Client: The target is a two-component system response regulator from Alphaproteobacteria, with this sequence: MLIIEDETTLAGLWAELIAGAGFQVALAPDARAARAHLARETPDLIVLDTALPDATGHALCQEIRARAQTRATPLVMTSDCGRDIDAEKGLALGADAYLGKPFCCGDLLDAIHNLIAPSRPGGGQADG

The starting design is a 69-residue minibinder: PSADELVAMMKAQARKILNAPRPSEADLRELRRLFEMYAEVADPGSEIFDMVRNFAEHVLDVGQRKINQ

The predicted pose of the binder on its target:
């Protein structure tokens, strides 16, 4: 799993949360580092912040969706604004989920579990 | 300790709670104490503060549920 977040405090907290749930975690502090990582391997899921120092997360989401190797990779976008227009844009560009900061850690873990292991959701999805 | 050092201590304590099948009440009290110290030195209006608080609350909730099993 790859976390793309420039705020090292938040990246560290999310890494602990996700590692505690049993996932291997890689960190990228900016879009350049993220692109380098994705050139070497395809993660099981990407957590992508919209505010990066060298690109927008929306632009990087579009890049990820344009490449065959990563086009289907589950993608959760996070934003410090949480506005409906930012969420609509992220989802329109191909994000599978969008979380506005501050979000509950359970919401992040739920998004990850729903996207990585869809065979585990049981029968709950049919009841809406 | 600085805010960064306190977050590092909180992460280590959180790992202990999250990895344990049954953490102790003292383990939860220590994480709560570390957050209280963090709250004294951090900017409470910051987005980072809210996320650190949400992280601590989540780990404490998980730990409490493990204790209550």
């Amino acid at each position: 799993m790859l976390i793309i977040e420039d705020e090292t405090t938040l990246a560290g907290l999310w890494a602990e949360l996700i590692a505690g749930a049993g996932f291997q975690v890689a960190l990228a502090p900016d879009a350049r580092a993220a692109r380098a990582h994705l050139a070497r391997e395809t993660p099981d899921l990407i957590v992508l912040d919209t505010a990066l120092p060298d690109a927008t997360g929306h632009a990087l989401c579009q890049e990820i969706r344009a490449r065959a190797q990563t086009r289907a990779t589950p993608l959760v976008m996070t934003s410090d604004c949480g506005r409906d227009i930012d969420a609509e844009k992220g989802l329109a560009l191909g994000a599978d989920a969008y979380l506005g900061k501050p979000f509950c850690c359970g919401d992040l873990l739920d998004a990850i579990h729903n996207l990585i292991a869809p065979s585990r959701p049981g029968g709950g999805q049919a009841d809406g | 300790p600085s805010a960064d050092e306190l977050v590092a201590m909180m992460k280590a304590q959180a790992r202990k709670i999250l990895n344990a099948p049954r953490p102790s009440e003292a383990d939860l009290r220590e994480l709560r104490r570390l957050f209280e110290m963090y709250a004294e030195v951090a900017d409470p209006g910051s987005e980072i503060f809210d996320m650190v608080r949400n992280f601590a609350e989540h780990v404490l909730d998980v730990g409490q549920r493990k204790i209550n099993q």

Consultant: Every structure and outcome here comes from computation, not from measurement.

Client: Which way does affinity move with Glu47Ala/Phe55Glu in the binder?

Consultant: Sharply downward, by prediction. In the binder's third helix, Glu47 starts beside the target's like-charged Asp80, and Phe55 rests against the target's Leu13 and Glu16. The variant can't be placed reliably, so its contacts are unknown. An acid facing that leucine and glutamate is a plausible cause, though the two substitutions can't be separated. The starting sequence remains the working design.

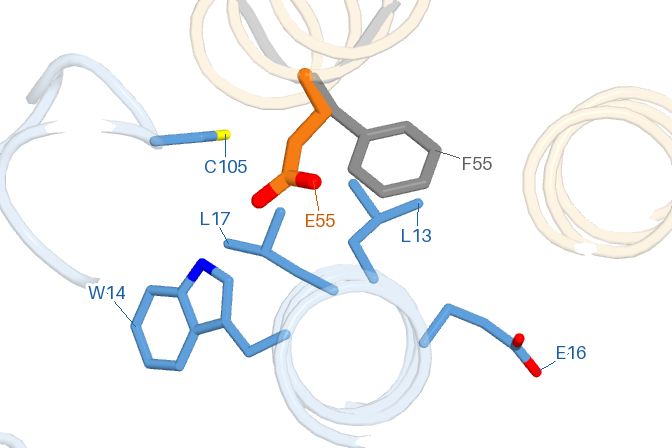
Phe55Glu, laid onto the earlier design's pose near target Leu13, Glu16 and Leu17, with the old side chain gray, the new one orange and target residues blue. Only one of the repeated predictions is pictured each time, with dashes for its possible hydrogen bonds; the text counts only contacts that most of the models share.

Client: Does Glu47Ile/Met51Gln improve binding?

Consultant: Yes, predicted binding improves greatly. Ile47 still touches the target's Asp80, without the charge repulsion, and also reaches its Lys101 and Pro102. Gln51 keeps methionine's contacts with target Leu10, Trp14 and Pro102, gives up Lys101, and hydrogen-bonds to the backbone of Phe103. Elsewhere, binder Leu18 now meets target Gly20, and binder Phe55 meets target Leu17. Both the relieved repulsion and the new bond could contribute. This becomes the working design.

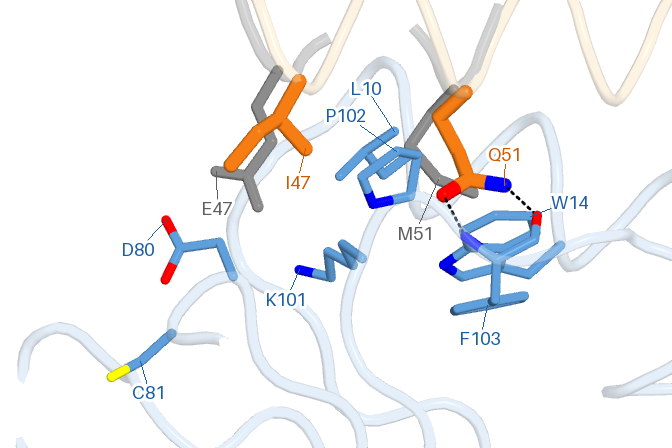
Met51Gln and Glu47Ile with target Leu10, Trp14, Asp80, Lys101, Pro102 and Phe103.

Client: Quick question: does Gln51Arg/Phe55Pro make it bind better?

Consultant: No, it's predicted to bind far worse, and no dependable arrangement of the complex emerges. The variant removes the glutamine that bonds to target Phe103 and the ring that covers target Leu13, Glu16, Leu17 and Cys105. Proline tends to break helices, and arginine brings charge to a largely nonpolar site, so either could be responsible.

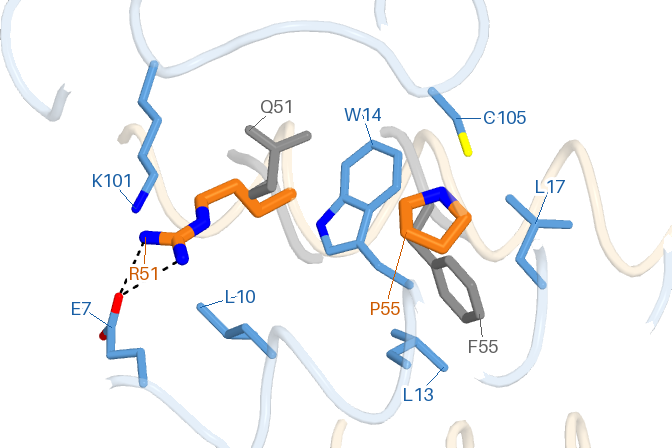
Gln51Arg and Phe55Pro with target Leu10, Leu13, Trp14, Leu17 and Cys105.

Client: What's the likely effect of Arg15Glu/Phe55Leu?

Consultant: A large predicted loss in binding, with no trustworthy placement to inspect. Arg15, in the binder's first helix, forms a salt bridge with target Glu16, and glutamate would turn that attraction into repulsion. Leucine keeps binder position 55 hydrophobic but offers less surface than the ring. How the loss divides between them is unclear.

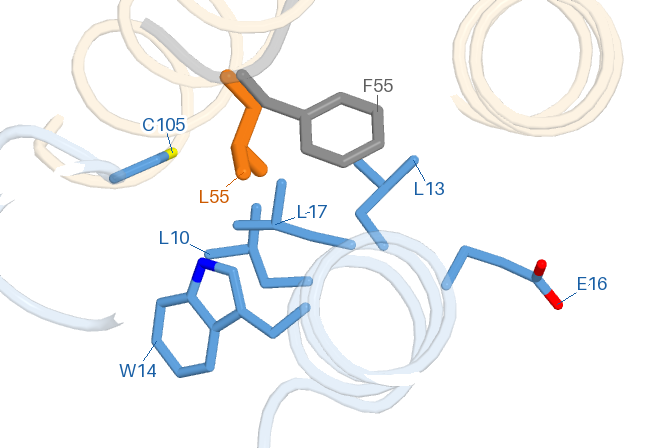
Phe55Leu with target Leu13, Glu16, Leu17 and Cys105.

Client: Which direction does affinity take with Lys11Gln/Leu18Pro?

Consultant: Downward, in the prediction. Like the lysine, Gln11 lies against target Gly12, Leu13 and Glu16, and it adds a hydrogen bond to the Gly12 backbone. Binder Asp4 also gains one to target Thr9. Pro18, however, only grazes target Gly20, where leucine sits snugly. That loss, or proline's strain on the first helix, may outweigh the new bonds.

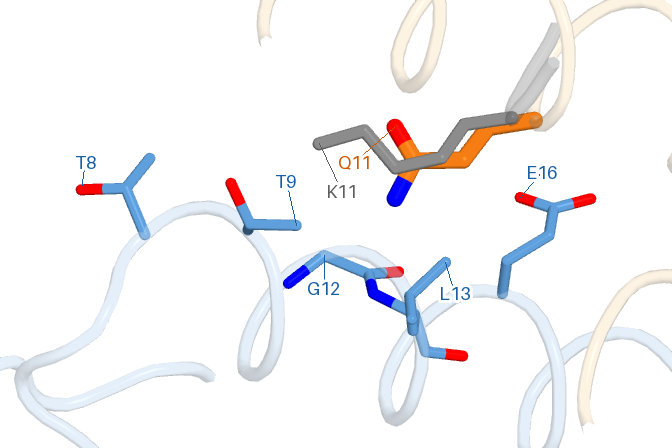
Lys11Gln with target Thr9, Gly12, Leu13 and Glu16.

Client: Does Ile48Val improve binding?

Consultant: No, it's predicted to be roughly neutral. In the third helix, valine keeps isoleucine's contacts with target Glu7 and Thr9 and adds Leu10. Either branched hydrophobic side chain seems adequate, and the working design keeps Ile48.

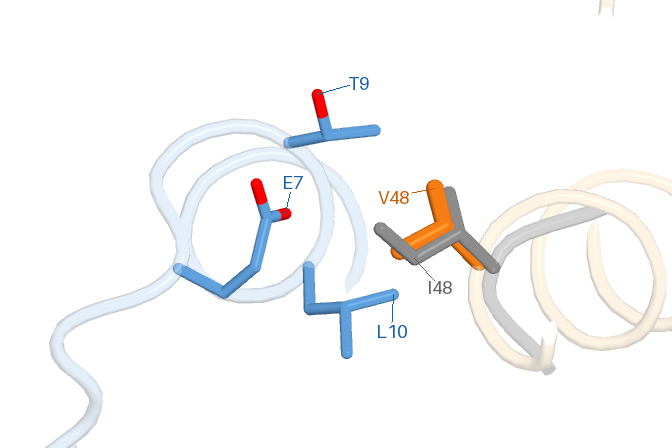
Ile48Val with target Glu7, Thr9 and Leu10.

Client: Does Lys11Asp/Ile47Val make it bind better?

Consultant: No, computed binding is far worse. Asp11 loses lysine's contacts with target Gly12 and Leu13 and touches only Glu16, another acid. Val47 keeps target Lys101 but no longer reaches Asp80 or Pro102. Both side chains are shorter, so lost coverage at either site may matter, as may the added negative charge.

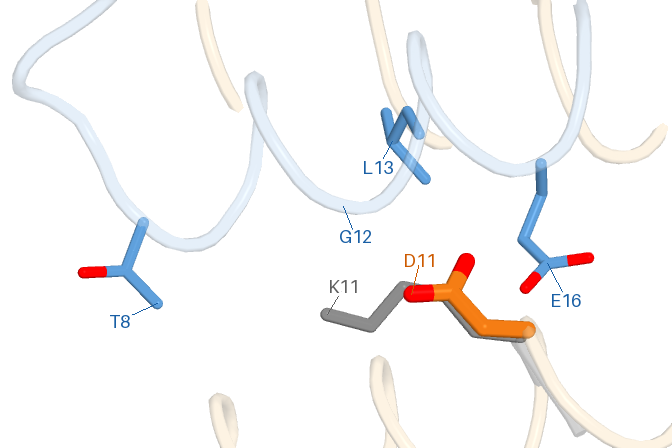
Lys11Asp with target Gly12, Leu13 and Glu16.

Client: What's the likely effect of Ser24Thr?

Consultant: No real change in predicted binding. Position 24 sits in a binder loop, where neither serine nor threonine makes lasting contact with the target. Ser24 stays.

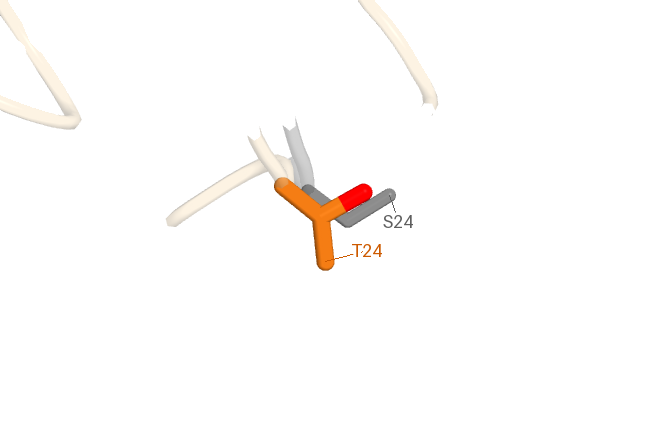
Ser24Thr, with no target residue close enough to be drawn.

Client: Which way does affinity move with Asp50Ile?

Consultant: Predicted affinity stays about where it is. Both side chains lean on target Pro102 from the binder's third helix, and isoleucine finds no further partner for its hydrophobic surface. The working design keeps Asp50.

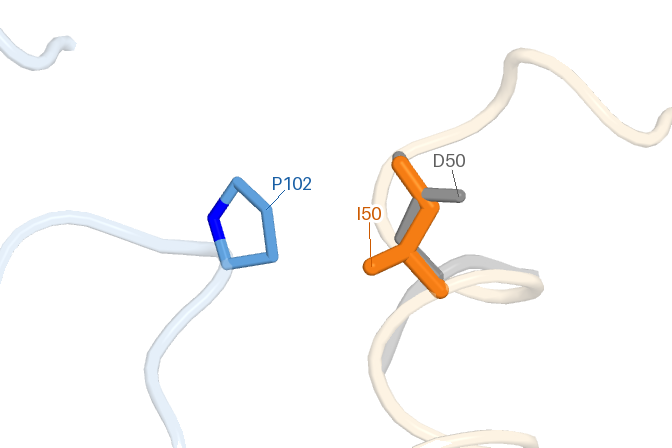
Asp50Ile with target Pro102.

Client: Does Lys11Arg/His58Phe improve binding?

Consultant: Yes, as modelled. Arg11 gives up target Leu13 but forms a salt bridge with Glu16 and a hydrogen bond to the Gly12 backbone. In the third helix, Phe58 keeps histidine's contacts with target Leu17 and Cys105 and extends to Gly106 and Leu109, a nonpolar patch that should suit it. Binder Phe55 slips off target Leu17 in this model. Either substitution could drive the gain, and both enter the working design.

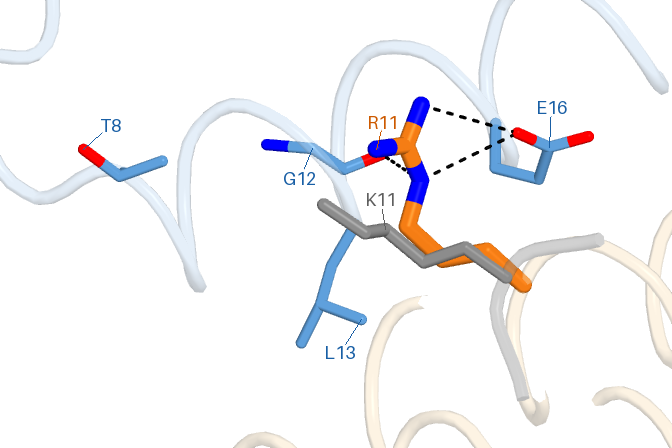
Lys11Arg with target Gly12, Leu13 and Glu16.

Client: Does Arg11Leu make it bind better?

Consultant: Yes, predicted binding goes up. Leucine gives up arginine's salt bridge and hydrogen bond, but it stays against target Gly12 and Glu16 and regains Leu13. Binder Gln51 now touches that leucine too. This stretch of the target's helix seems to reward hydrophobic coverage more than those polar bonds, which must compete with water. Leu11 joins the working design.

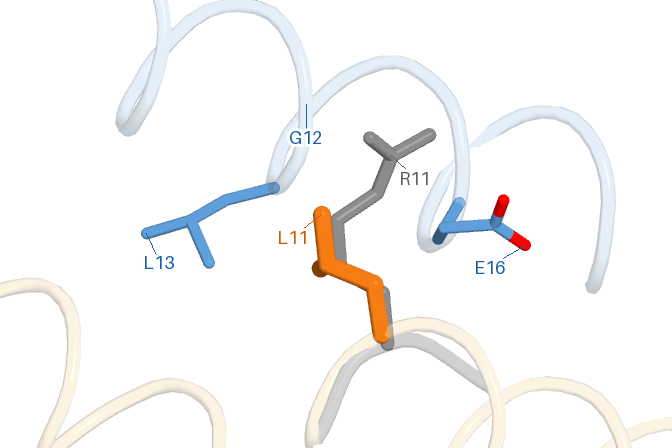
Arg11Leu with target Gly12, Leu13 and Glu16.

Client: What's the likely effect of Phe58Met?

Consultant: A loss in binding is expected. Methionine retains target Leu17 and Cys105 but loses Gly106 and Leu109. Both side chains are hydrophobic, so the ring's advantage probably lies in its broad, rigid shape, which spans the whole patch. Phe58 stays.

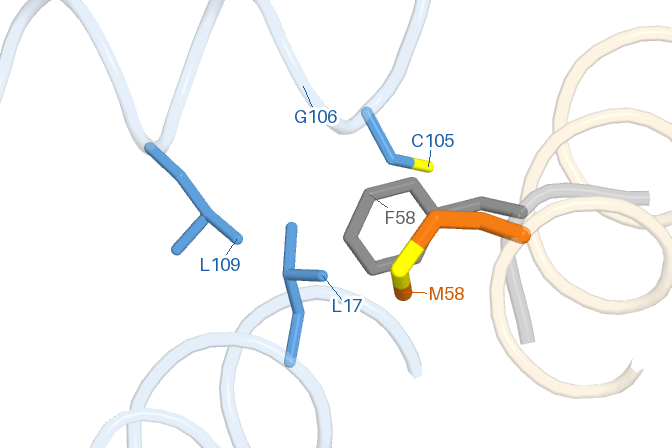
Phe58Met with target Leu17, Cys105, Gly106 and Leu109.

Client: Which direction does affinity take with Ile48Met/Asn54Asp?

Consultant: Downward, as computed. Met48 keeps target Glu7 and Thr9 and adds Leu10, just as the neutral valine does. Further along the third helix, Asp54 trades asparagine's hydrogen bond to the target's Phe103 backbone for one to the Cys105 backbone, and touches Cys104. Binder Phe58 also loses target Gly106. Charged aspartate can't donate a hydrogen bond as asparagine can, which makes it a suspect, but neither substitution appears alone.

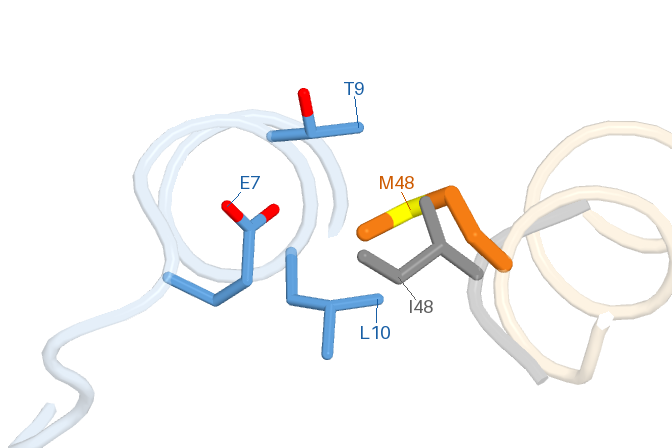
Ile48Met with target Glu7, Thr9 and Leu10.

Client: Does Gln51Tyr/Phe55His improve binding?

Consultant: No, it makes predicted binding far worse. Tyr51 still bonds to the target's Phe103 backbone and picks up Lys101, but loses Leu13 and Trp14. The smaller, more polar His55 keeps target Leu13 and Cys105 while losing Glu16 and Leu17. Neighbors gain some contacts, but binder Asn54 loses its bond to target Phe103, binder Asp50 leaves target Pro102, and binder Phe58 leaves target Gly106. Together, the substitutions appear to unsettle the third helix's fit.

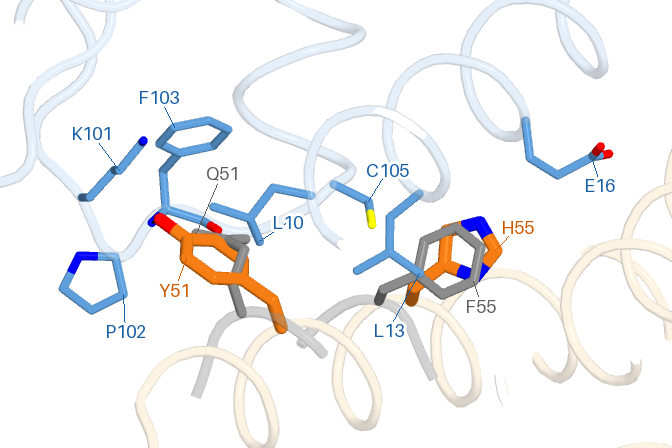
Gln51Tyr and Phe55His with target Leu10, Leu13, Leu17, Lys101, Phe103 and Cys105.

Client: Quick question: does Leu11Met/Ile47Leu make it bind better?

Consultant: No, modelled binding is far worse. Met11 still meets target Gly12, Leu13 and Glu16, and Leu47 meets target Asp80 and Lys101, as isoleucine does in the working design. Only the contact between binder Gln51 and target Leu13 disappears. The contacts don't explain a loss this large.

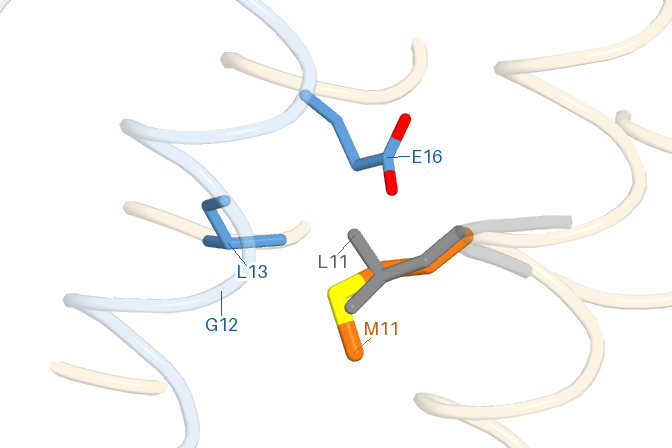
Leu11Met with target Gly12, Leu13 and Glu16.

Client: What's the likely effect of Gln51Trp?

Consultant: A large loss in predicted binding. Tryptophan touches target Leu10, Trp14 and Phe103, but lacks glutamine's backbone hydrogen bond and its contacts with Leu13 and Pro102. Binder Ile48 gains target Leu10, while binder Asp50 and Phe58 lose target Pro102 and Gly106, respectively. The tyrosine variant shows those same shifts, suggesting that a big ring at position 51 crowds the site.

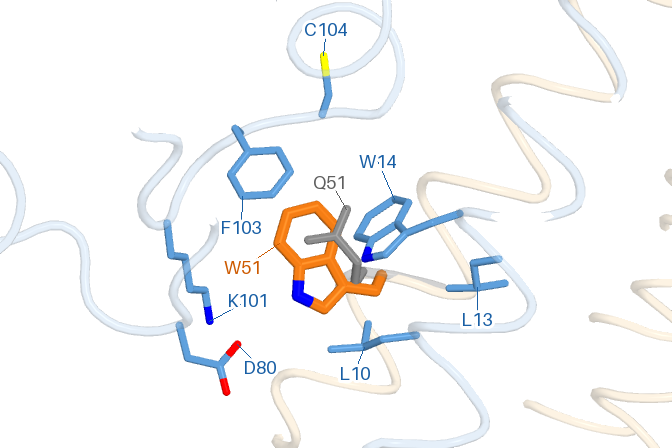
Gln51Trp with target Leu10, Leu13, Trp14 and Phe103.

Client: Which way does affinity move with Arg15Leu/Ile47Arg?

Consultant: Steeply downward, by prediction. Leu15 loses the salt bridge to target Glu16 and hardly reaches that residue. Arg47 gains a salt bridge with target Asp80 but leaves Lys101, whose positive charge may repel it. Binder Leu18 also comes away from target Gly20, and binder Gln51 from target Leu13. The new charge pair apparently can't offset these losses, though either substitution could be at fault.

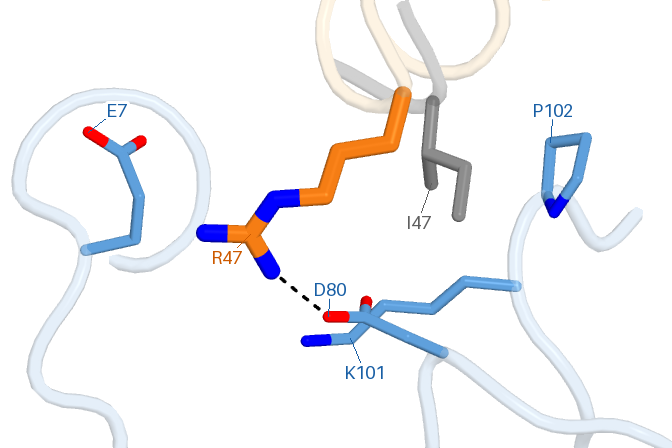
Ile47Arg with target Glu7, Asp80, Lys101 and Pro102.

Client: Does Leu11Ala improve binding?

Consultant: No, predicted binding is much worse. Alanine only brushes target Gly12, Leu13 and Glu16. Binder Leu18, Ile48 and Gln51 lose their respective contacts with target Gly20, Thr9 and Leu13. Binder Val7 gains target Leu13, and binder Asp4 meets target Thr9 but comes near the like-charged Glu7. Leucine's bulk seems both to cover its own patch and to help seat the rest of the binder.

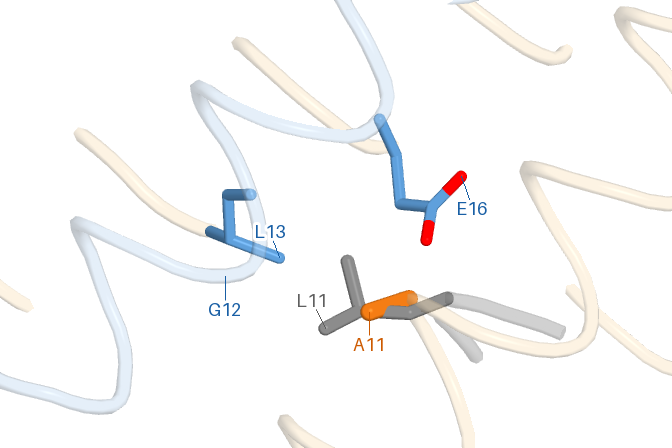
Leu11Ala with target Gly12, Leu13 and Glu16.

Client: Which design comes out best overall?

Consultant: The one carrying Lys11Leu/Glu47Ile/Met51Gln/His58Phe, which has a confidently modelled interface and is predicted to bind far better than the start. Its sequence is: PSADELVAMMLAQARKILNAPRPSEADLRELRRLFEMYAEVADPGSIIFDQVRNFAEFVLDVGQRKINQ

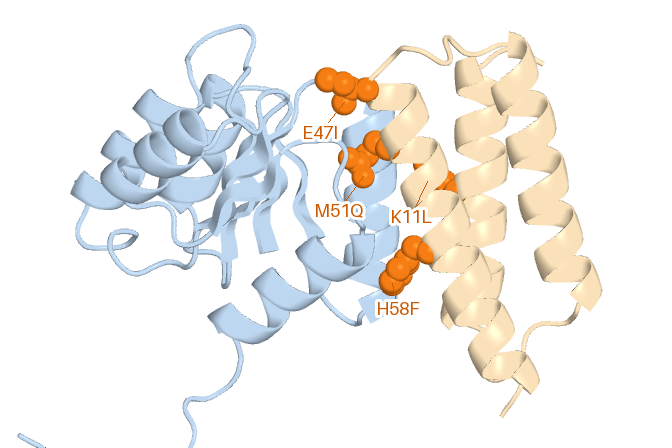
The whole final complex, with the target pale blue, the binder pale orange and the side chains that differ from the start as orange spheres.

Client: So what does this target want from a binder?

Consultant: The predictions favor close hydrophobic coverage of the target's helix around Leu13 and Leu17, with hydrogen bonds to its neighboring loop at Phe103.

On the binder's first helix, they prefer leucine at position 11 to arginine, and strongly to alanine. Arg15 pairs with target Glu16, and Leu18 covers target Gly20. Both look worth keeping, though neither is changed alone.

On the third helix, they favor Ile47 against target Asp80 and Lys101, the amides Gln51 and Asn54 for bonding to the target's Phe103 backbone, and phenylalanines at 55 and 58 over the nonpolar surface around target Leu17 and Cys105. Single substitutions support Gln51 over tryptophan and Phe58 over methionine, while the case for positions 47, 54 and 55 rests on paired changes. Valine at 48, isoleucine at 50 and threonine at loop position 24 make little difference.

The predictions argue against a tiny side chain at 11 and a bulky ring at 51. Less directly, they discourage prolines in the binder's helices and acids facing target Glu16 or Asp80. An extra salt bridge or hydrogen bond is no guarantee of better predicted binding when close packing is lost along the way.